# Designing a nanobody against RimM

The target is ribosome maturation factor RimM from Betaproteobacteria.

Target sequence: MSAENNSTTQLVPMGKVGRPYGLTGAVHLYPYSQDAQTLLKSKTLLIGAVTFDVTRSRRHGDSIVAQLVGVDSPEAAAKLTNKEVLVDRALFAALPDGEYYWLDLIGLTCTNGDRVFGEISEIFESGAHPILRVKQASGVDELIPFVDAIVRSVSLAERRVDVDWEGLE

Starting nanobody, numbered sequentially along the chain: EVKLVESGGGLVQPGGSLRLSCAASGSTFRTYLMGWYRQTPGKQRDLVADIFGNGFPIYGDSVKGRFTISRDNTKNTVYLQMNSLKPEDTAVYYCYGLFRSGQLYWGQGTQVTVSS

Computed backbone of the complex, before any changes:
Amino acid sequence: MSAENNSTTQLVPMGKVGRPYGLTGAVHLYPYSQDAQTLLKSKTLLIGAVTFDVTRSRRHGDSIVAQLVGVDSPEAAAKLTNKEVLVDRALFAALPDGEYYWLDLIGLTCTNGDRVFGEISEIFESGAHPILRVKQASGVDELIPFVDAIVRSVSLAERRVDVDWEGLE
Amino acid sequence: EVKLVESGGGLVQPGGSLRLSCAASGSTFRTYLMGWYRQTPGKQRDLVADIFGNGFPIYGDSVKGRFTISRDNTKNTVYLQMNSLKPEDTAVYYCYGLFRSGQLYWGQGTQVTVSS
Repeated sequence: MSAENNSTTQLVPMGKVGRPYGLTGAVHLYPYSQDAQTLLKSKTLLIGAVTFDVTRSRRHGDSIVAQLVGVDSPEAAAKLTNKEVLVDRALFAALPDGEYYWLDLIGLTCTNGDRVFGEISEIFESGAHPILRVKQASGVDELIPFVDAIVRSVSLAERRVDVDWEGLE
Repeated sequence: EVKLVESGGGLVQPGGSLRLSCAASGSTFRTYLMGWYRQTPGKQRDLVADIFGNGFPIYGDSVKGRFTISRDNTKNTVYLQMNSLKPEDTAVYYCYGLFRSGQLYWGQGTQVTVSS
């Protein structure tokens, strides 16, 4: 099988390194709001152009505390403070059926059957549940709740999210 | 400047009813979504109910069948009818509203106490 030579590594910013934690070189990681679970499960992180393997990680309040191979002291950990944390998209954990990374939903076409709303440009929390922002040809965005009662199907292969939504007036 | 103002909280006996209201003022823009979370001391807040501008409601599991949310779009006001109240419903109830801009606003909260 001939490989496509247009392959690229997709590095996804997932959060920032905080202050050192403890005396063994662990660090706080502060995930961007939608990325906490992915960052928690990641076994390899890119920080400051350097790849680090994760030996242990766990939730700690609003952060993740991670122990990194080769970062064995508070002084070494402090050198990473405030640097952005990136993860290779290819290394993202597989999700159960019916769960999706928000980054994979951006750009998908949102439809209600034959009706086309447009492309998903943003996903954000409304406090209670995720909301899709969908750019329409009219120039007026549609906001659609991303909840089971509304979403009929998500097809990454067809690049389509089908919803039971009639729009807001 | 958007303000959300809750009213209707208070003390009620188990099995009783209360009706909360929340009005959004200070903007010419209609709210996209309005609703309530509640906060019990020592616990994380949870969704009570919210309702979209088109009337589509979402309820938290613990209140389905007992609470009914509704809205008056001409007043940018949302109402929560709470029936068959239980001591577990005791909490501070916070109104929130989402505008089409994506901006989210919270009220100051109103206390609901269900106690003998």

All structures and outcomes here are computed predictions, and no affinity was measured.

## L33Y

The first mutant, L33Y in CDR1, was a poorer predicted binder than the starting design. Leu33 had only grazed the target's Ser126 and His129, and with tyrosine the complex could not be modelled reliably. There may be too little room for a ring.

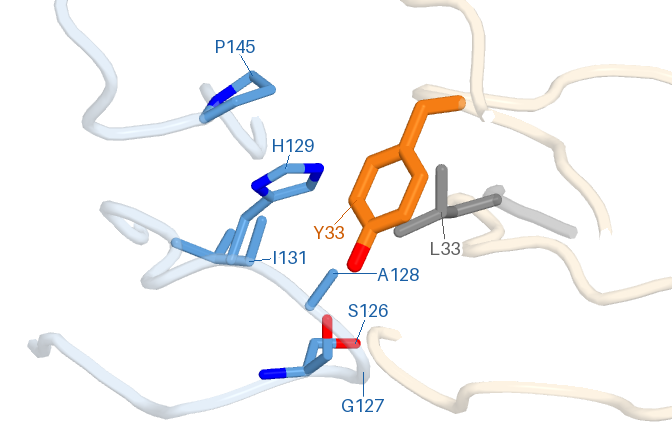
L33Y near the target's Ser126, His129 and Ile131, with the old side chain gray, the new one orange and target residues blue. These views use one predicted model apiece and draw its polar contacts as dashes; the text counts only contacts that most of the models share.

## Y32L

Next door, Y32L was predicted to be neutral. Leucine kept tyrosine's packing against the target's Leu143 and Leu168 but gave up its hydrogen bond to the Leu143 backbone, which suggests that bond was dispensable. The mutant was set aside.

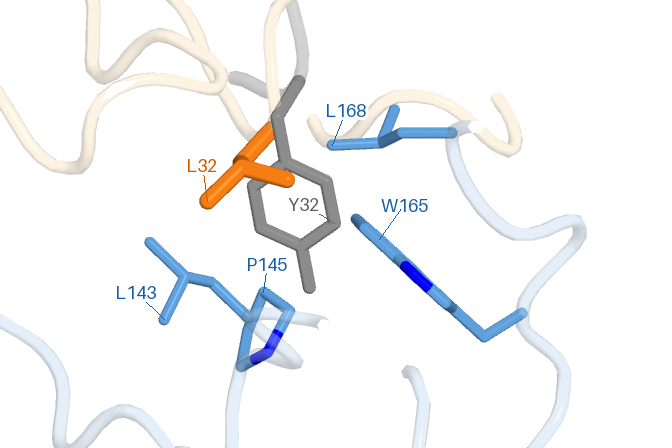
Y32L near the target's Leu143 and Leu168, with the old binder laid onto the new pose.

## G53T + N54L + I58M + R100K

Together, these CDR2 and CDR3 replacements were predicted to diminish binding. Asn54 had rested on the target's Trp165 and Leu168, Ile58 on His129 and Val147, and Arg100 had hydrogen-bonded to the Asp141 backbone. No trustworthy pose emerged, and no single replacement can be blamed.

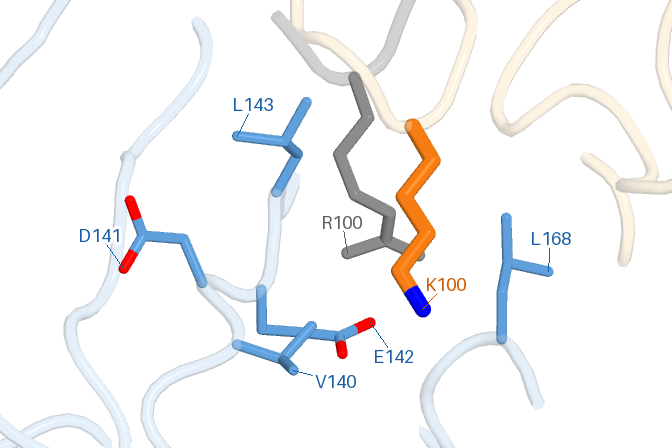
R100K near the target's Val140, Asp141 and Glu142.

## F56W

F56W in CDR2 gave a predicted loss. Phe56 had lain against the target's Ile150 and Trp165, while the mutant had no convincing placement. Tryptophan's larger ring system may not fit this hydrophobic patch.

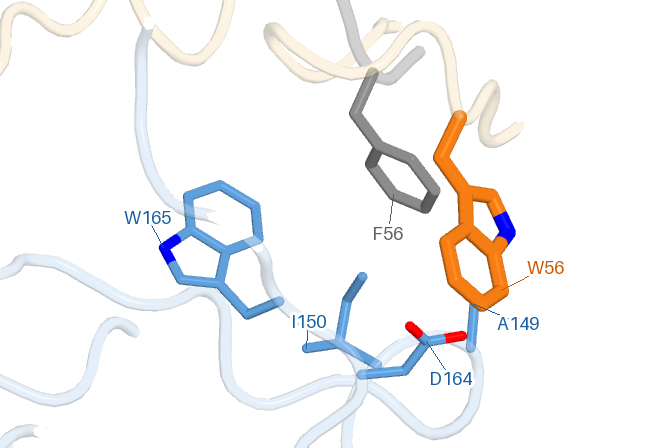
F56W beside the target's Ile150 and Trp165.

## F52N

The predicted effect of F52N, also in CDR2, was negative. Phe52 had covered the target's Ile131, Pro145 and Trp165, and without it the pose became uncertain. A small polar amide is probably a poor partner for such a nonpolar surface.

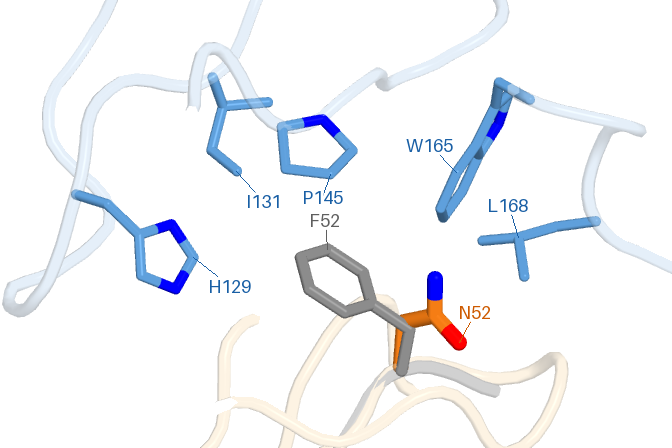
F52N near the target's Ile131, Pro145 and Trp165, with the mutant laid onto the earlier pose.

## N54R + F56V + S101Y + G102K

This combination was predicted to be deleterious, and no reliable complex was found. It replaced both CDR2 residues that flanked Phe52 on the target's Trp165, and added bulk at CDR3 positions that had only brushed Arg133. Either change could have contributed.

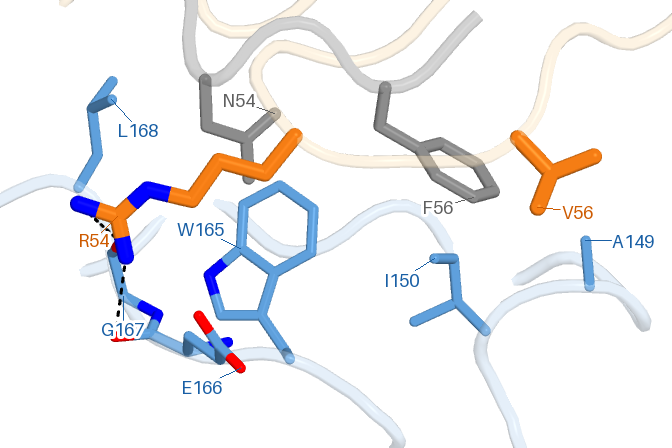
N54R and F56V near the target's Ile150, Trp165 and Leu168.

## Y32V

Y32V produced a large predicted gain and became the best design so far. Valine still touched the target's Leu143 and Leu168, without tyrosine's hydrogen bond, and the binder's Arg100 gained contact with Val140. Leucine had made the same hydrophobic contacts to no benefit, so valine's compactness may have let the surrounding loops settle better.

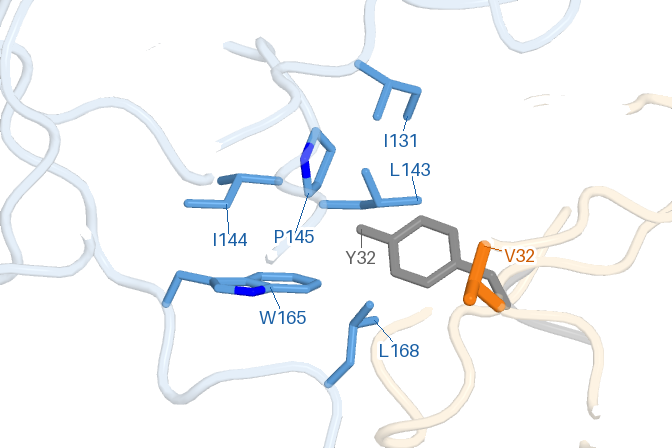
Y32V near the target's Leu143, Pro145 and Leu168.

## T31M + P57I + R100S + L104E

Added to Y32V, this set was predicted to boost binding, and all four replacements were carried forward. Positions 31 in CDR1 and 57 in CDR2 made no lasting target contact before or after. In CDR3, Ser100 kept a main-chain hydrogen bond to the target's Arg133 but shed arginine's other contacts, including a salt bridge with Glu169. Glu104 only skimmed Gly127.

Elsewhere, the binder's Tyr96 gained hydrogen bonds to Ser126 and the Gly127 backbone, while its Tyr37 lost one to Gly127. The benefit cannot be assigned to any one replacement.

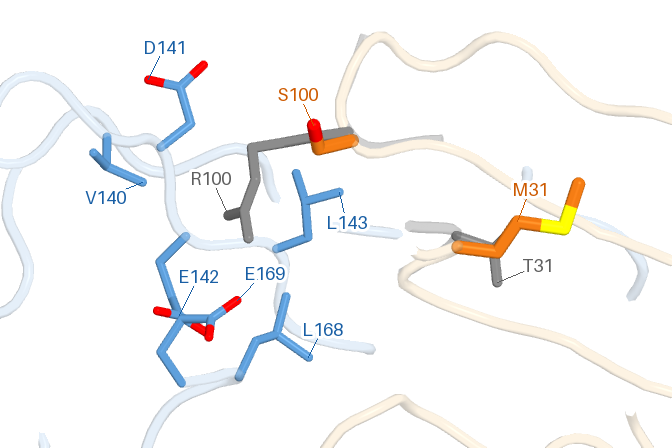
R100S and T31M, shown with the target's Val140, Asp141 and Glu169.

## G53L + E104Q

This pair yielded a further predicted gain and became the best design so far. In CDR2, Leu53 scarcely reached the target's Leu168, much like glycine. Gln104, whose amide can donate hydrogen bonds, formed one to the Glu125 backbone. The binder's framework Trp106 settled against Gly127, while Tyr96 lost its bond to Ser126. Which replacement mattered was unresolved.

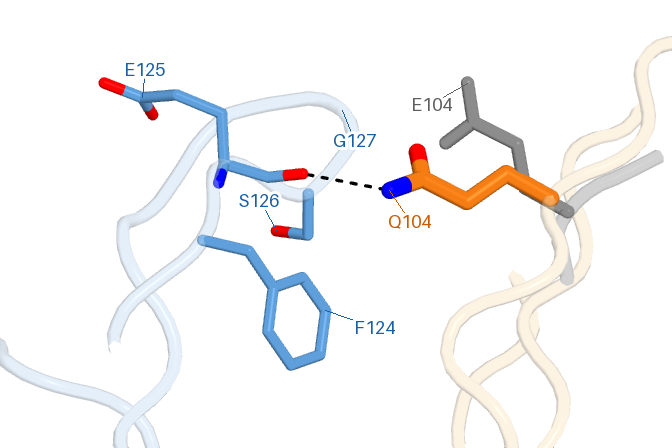
E104Q beside the target's Glu125, Ser126 and Gly127.

## V32I + F56N + I58D + Q104D

These replacements across all three CDRs made a poorer predicted binder. The pose shifted: Asn56 hydrogen-bonded to the target's Asp164 and Ala149 backbone, Asp104 bonded to the Gly127 backbone, and Ile32 reached Pro145 and Trp165. But Phe56's ring contacts were gone, Asp58 left His129, and the framework's Tyr37 and Leu47 lost contacts with Ala128. New polar bonds apparently did not make up for the lost packing.

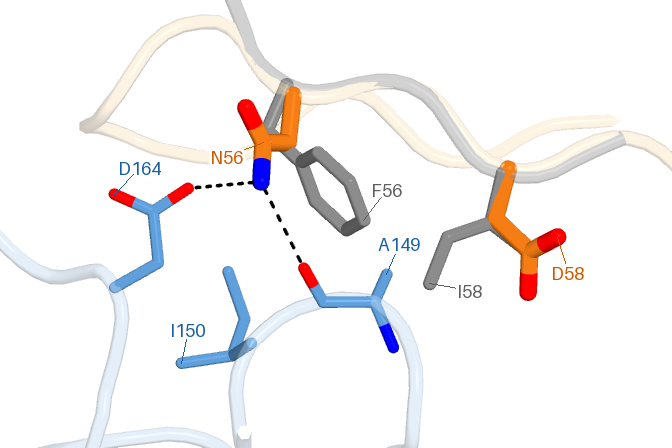
F56N and I58D near the target's Ala149, Ile150 and Asp164, with the old binder laid onto the new pose.

## N54L + F99Y

N54L + F99Y was predicted to diminish binding. Leu54 lay against the target's Gly167 and Leu168, but lost asparagine's contact with Trp165 and its hydrogen bond to the Gly167 backbone. Position 99 in CDR3 stayed marginal, near Leu143. Losing the amide is the likelier cause, though it was not tested alone.

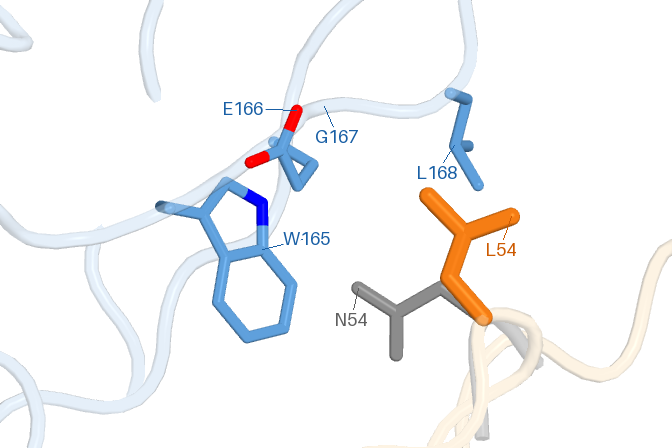
N54L beside the target's Trp165, Gly167 and Leu168.

## L53W + S101R

The predicted effect of this pair was negative. Trp53 pressed against the target's Leu168, while the binder's Val32 and Phe52 lost touch with it and Asn54 switched its backbone partner from Gly167 to Glu166. Arg101 kept serine's main-chain bond to Arg133. The bulky indole may have displaced useful neighbours, although a positive charge near Arg133 could also have hurt.

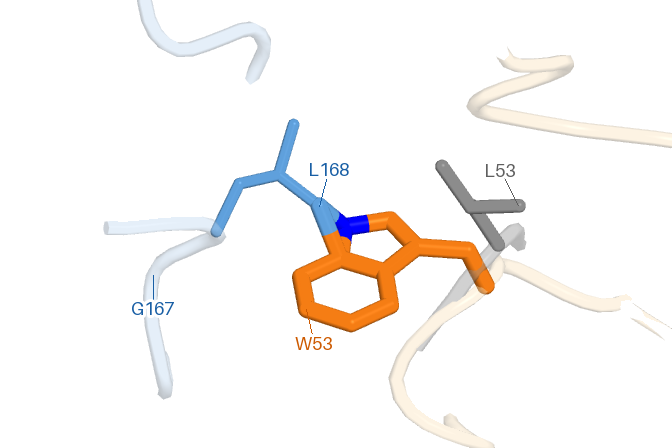
L53W next to the target's Gly167 and Leu168.

## F52Y

F52Y left predicted binding about the same and was not kept. The ring stayed on the target's Pro145 and Trp165, trading Ile131 and Leu168 for packing and a hydrogen bond with His129. Set beside F52N, this suggests that the aromatic ring is what counts.

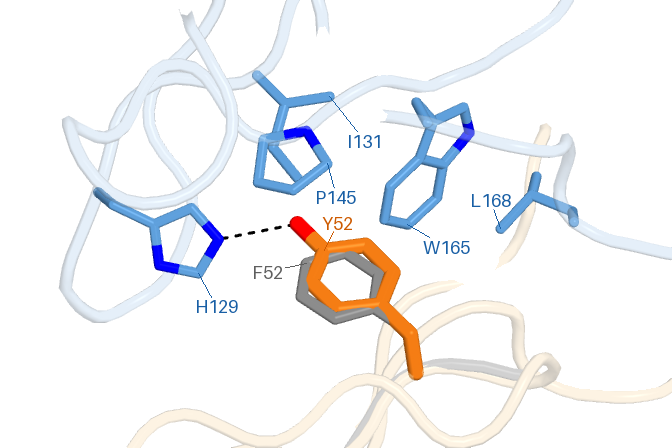
F52Y among the target's His129, Ile131, Pro145 and Trp165.

## Q104D

Alone, Q104D was predicted to be neutral, so Gln104 stayed. Aspartate lost the hydrogen bond to the target's Glu125 backbone and found no steady partner. That bond therefore seems to contribute little, and probably did not explain the gain from G53L + E104Q.

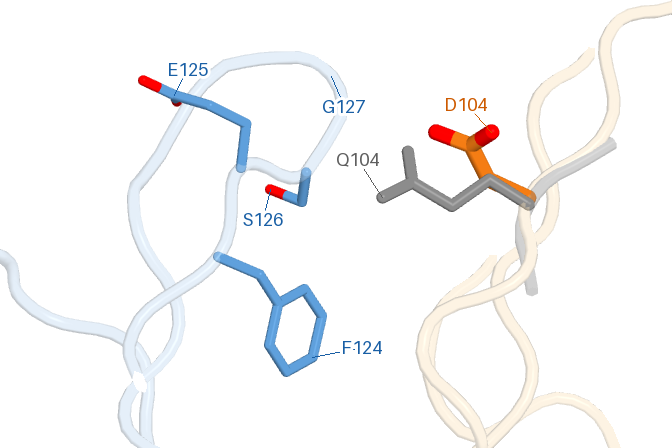
Q104D near the target's Glu125, Ser126 and Gly127.

## V32L + L53I + N54G + S101I

A large predicted loss followed these replacements. Gly54 gave up all of asparagine's contacts, and Leu32 touched the target's Leu143 rather than Leu168. The binder's Phe52 and Phe56 also lost some packing. Ile53 reached Leu168 and Ile101 met Phe124 and Arg133, but these additions apparently could not offset a loosened hydrophobic cluster.

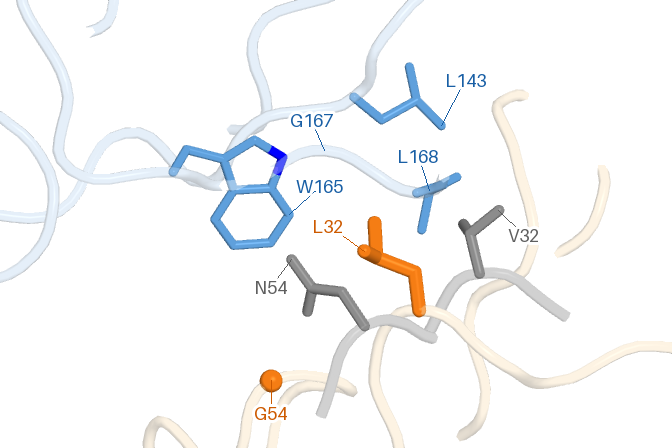
V32L and N54G near the target's Leu143, Trp165, Gly167 and Leu168.

## F56Y + Y96F

Swapping these aromatics had no clear predicted effect, and neither replacement was kept. Tyr56 still covered the target's Ile150 and Trp165, though not Pro145. In CDR3, Phe96 stayed on Ser126 and Gly127 without the backbone hydrogen bond. Unless opposing effects cancelled, the rings matter more than the hydroxyls.

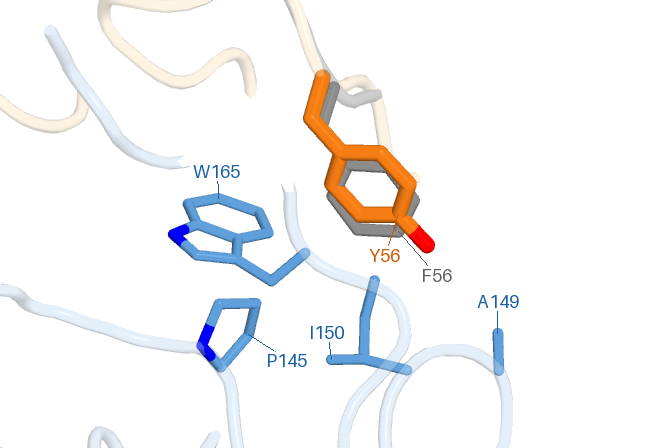
F56Y beside the target's Pro145, Ile150 and Trp165.

## L53T

L53T was predicted to be neutral, and leucine was retained. Threonine added a hydrogen bond to the target's Leu168 backbone, while the binder's Trp106 lost contact with Gly127. This peripheral position seems to accept either polar or nonpolar side chains of modest size.

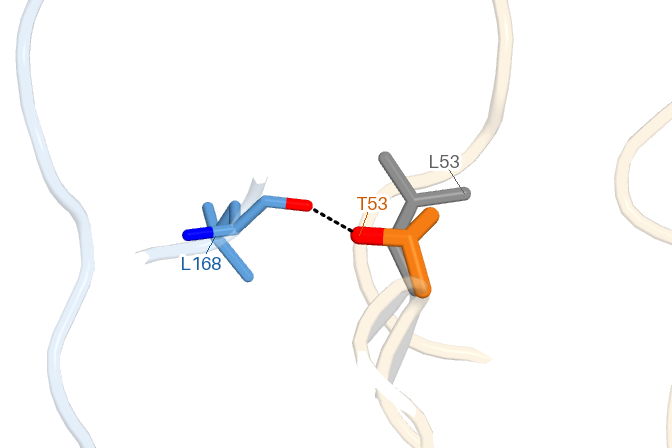
L53T next to the target's Leu168.

## D50Y

D50Y in CDR2 was predicted to be strongly deleterious. Asp50 had only light contact with the target's Ala128 and His129, and tyrosine added no firm contact. Meanwhile, the binder's Tyr37 and Tyr96 lost their bonds to the Ala128 and Gly127 backbones, with Tyr37 turning to Ser126, and Phe52 left Ile131. The ring probably disturbed how this target loop sat against the nanobody.

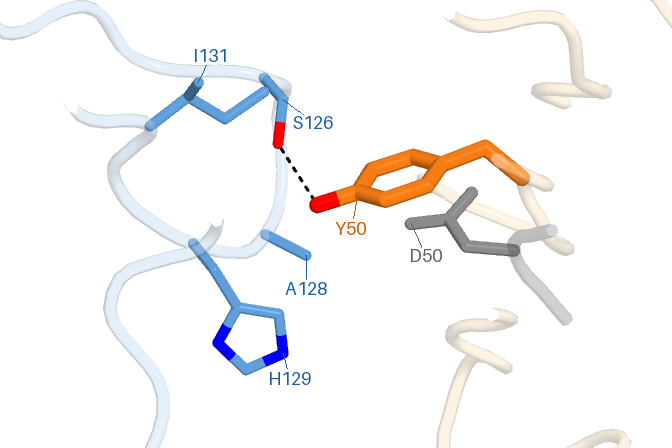
D50Y near the target's Ser126, Ala128 and His129.

## What RimM wants from a binder

The best design overall carried T31M + Y32V + G53L + P57I + R100S + L104Q. It was a far better predicted binder than the start, with a confidently modelled interface.

Final sequence: EVKLVESGGGLVQPGGSLRLSCAASGSTFRMVLMGWYRQTPGKQRDLVADIFLNGFIIYGDSVKGRFTISRDNTKNTVYLQMNSLKPEDTAVYYCYGLFSSGQQYWGQGTQVTVSS

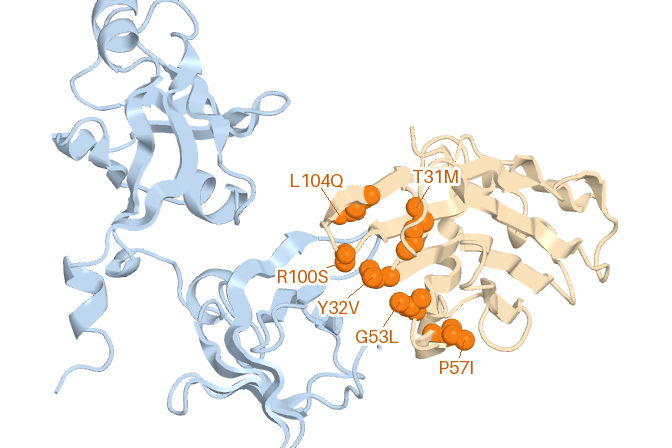
The final complex, with the target pale blue, the binder pale orange and side chains that differ from the start as orange spheres.

On the target's hydrophobic surface of Ile131, Pro145, Ile150, Trp165 and Leu168, the predictions favor phenylalanine or tyrosine at binder positions 52 and 56. Beside them they favor a compact valine at 32, the clearest single improvement. Asn54, which lies on Trp165 and bonds to the Gly167 backbone, also looks worth keeping, although it was only replaced in combinations.

The target's Ser126 to His129 loop is held by the binder's Tyr37, Leu47, Ile58, Trp106 and an aromatic ring at 96. Nearby, the binder's Leu98 covers Phe124, and its main chain at 100 and 101 bonds to Arg133, so a long side chain at 100 appears unnecessary. Positions 53 and 104 allow some variety.

The predictions argue against tyrosine at 33 or 50, tryptophan at 56, and trading the central aromatic rings for small polar groups. Across these mutants, preserving a close fit was favored over adding hydrogen bonds.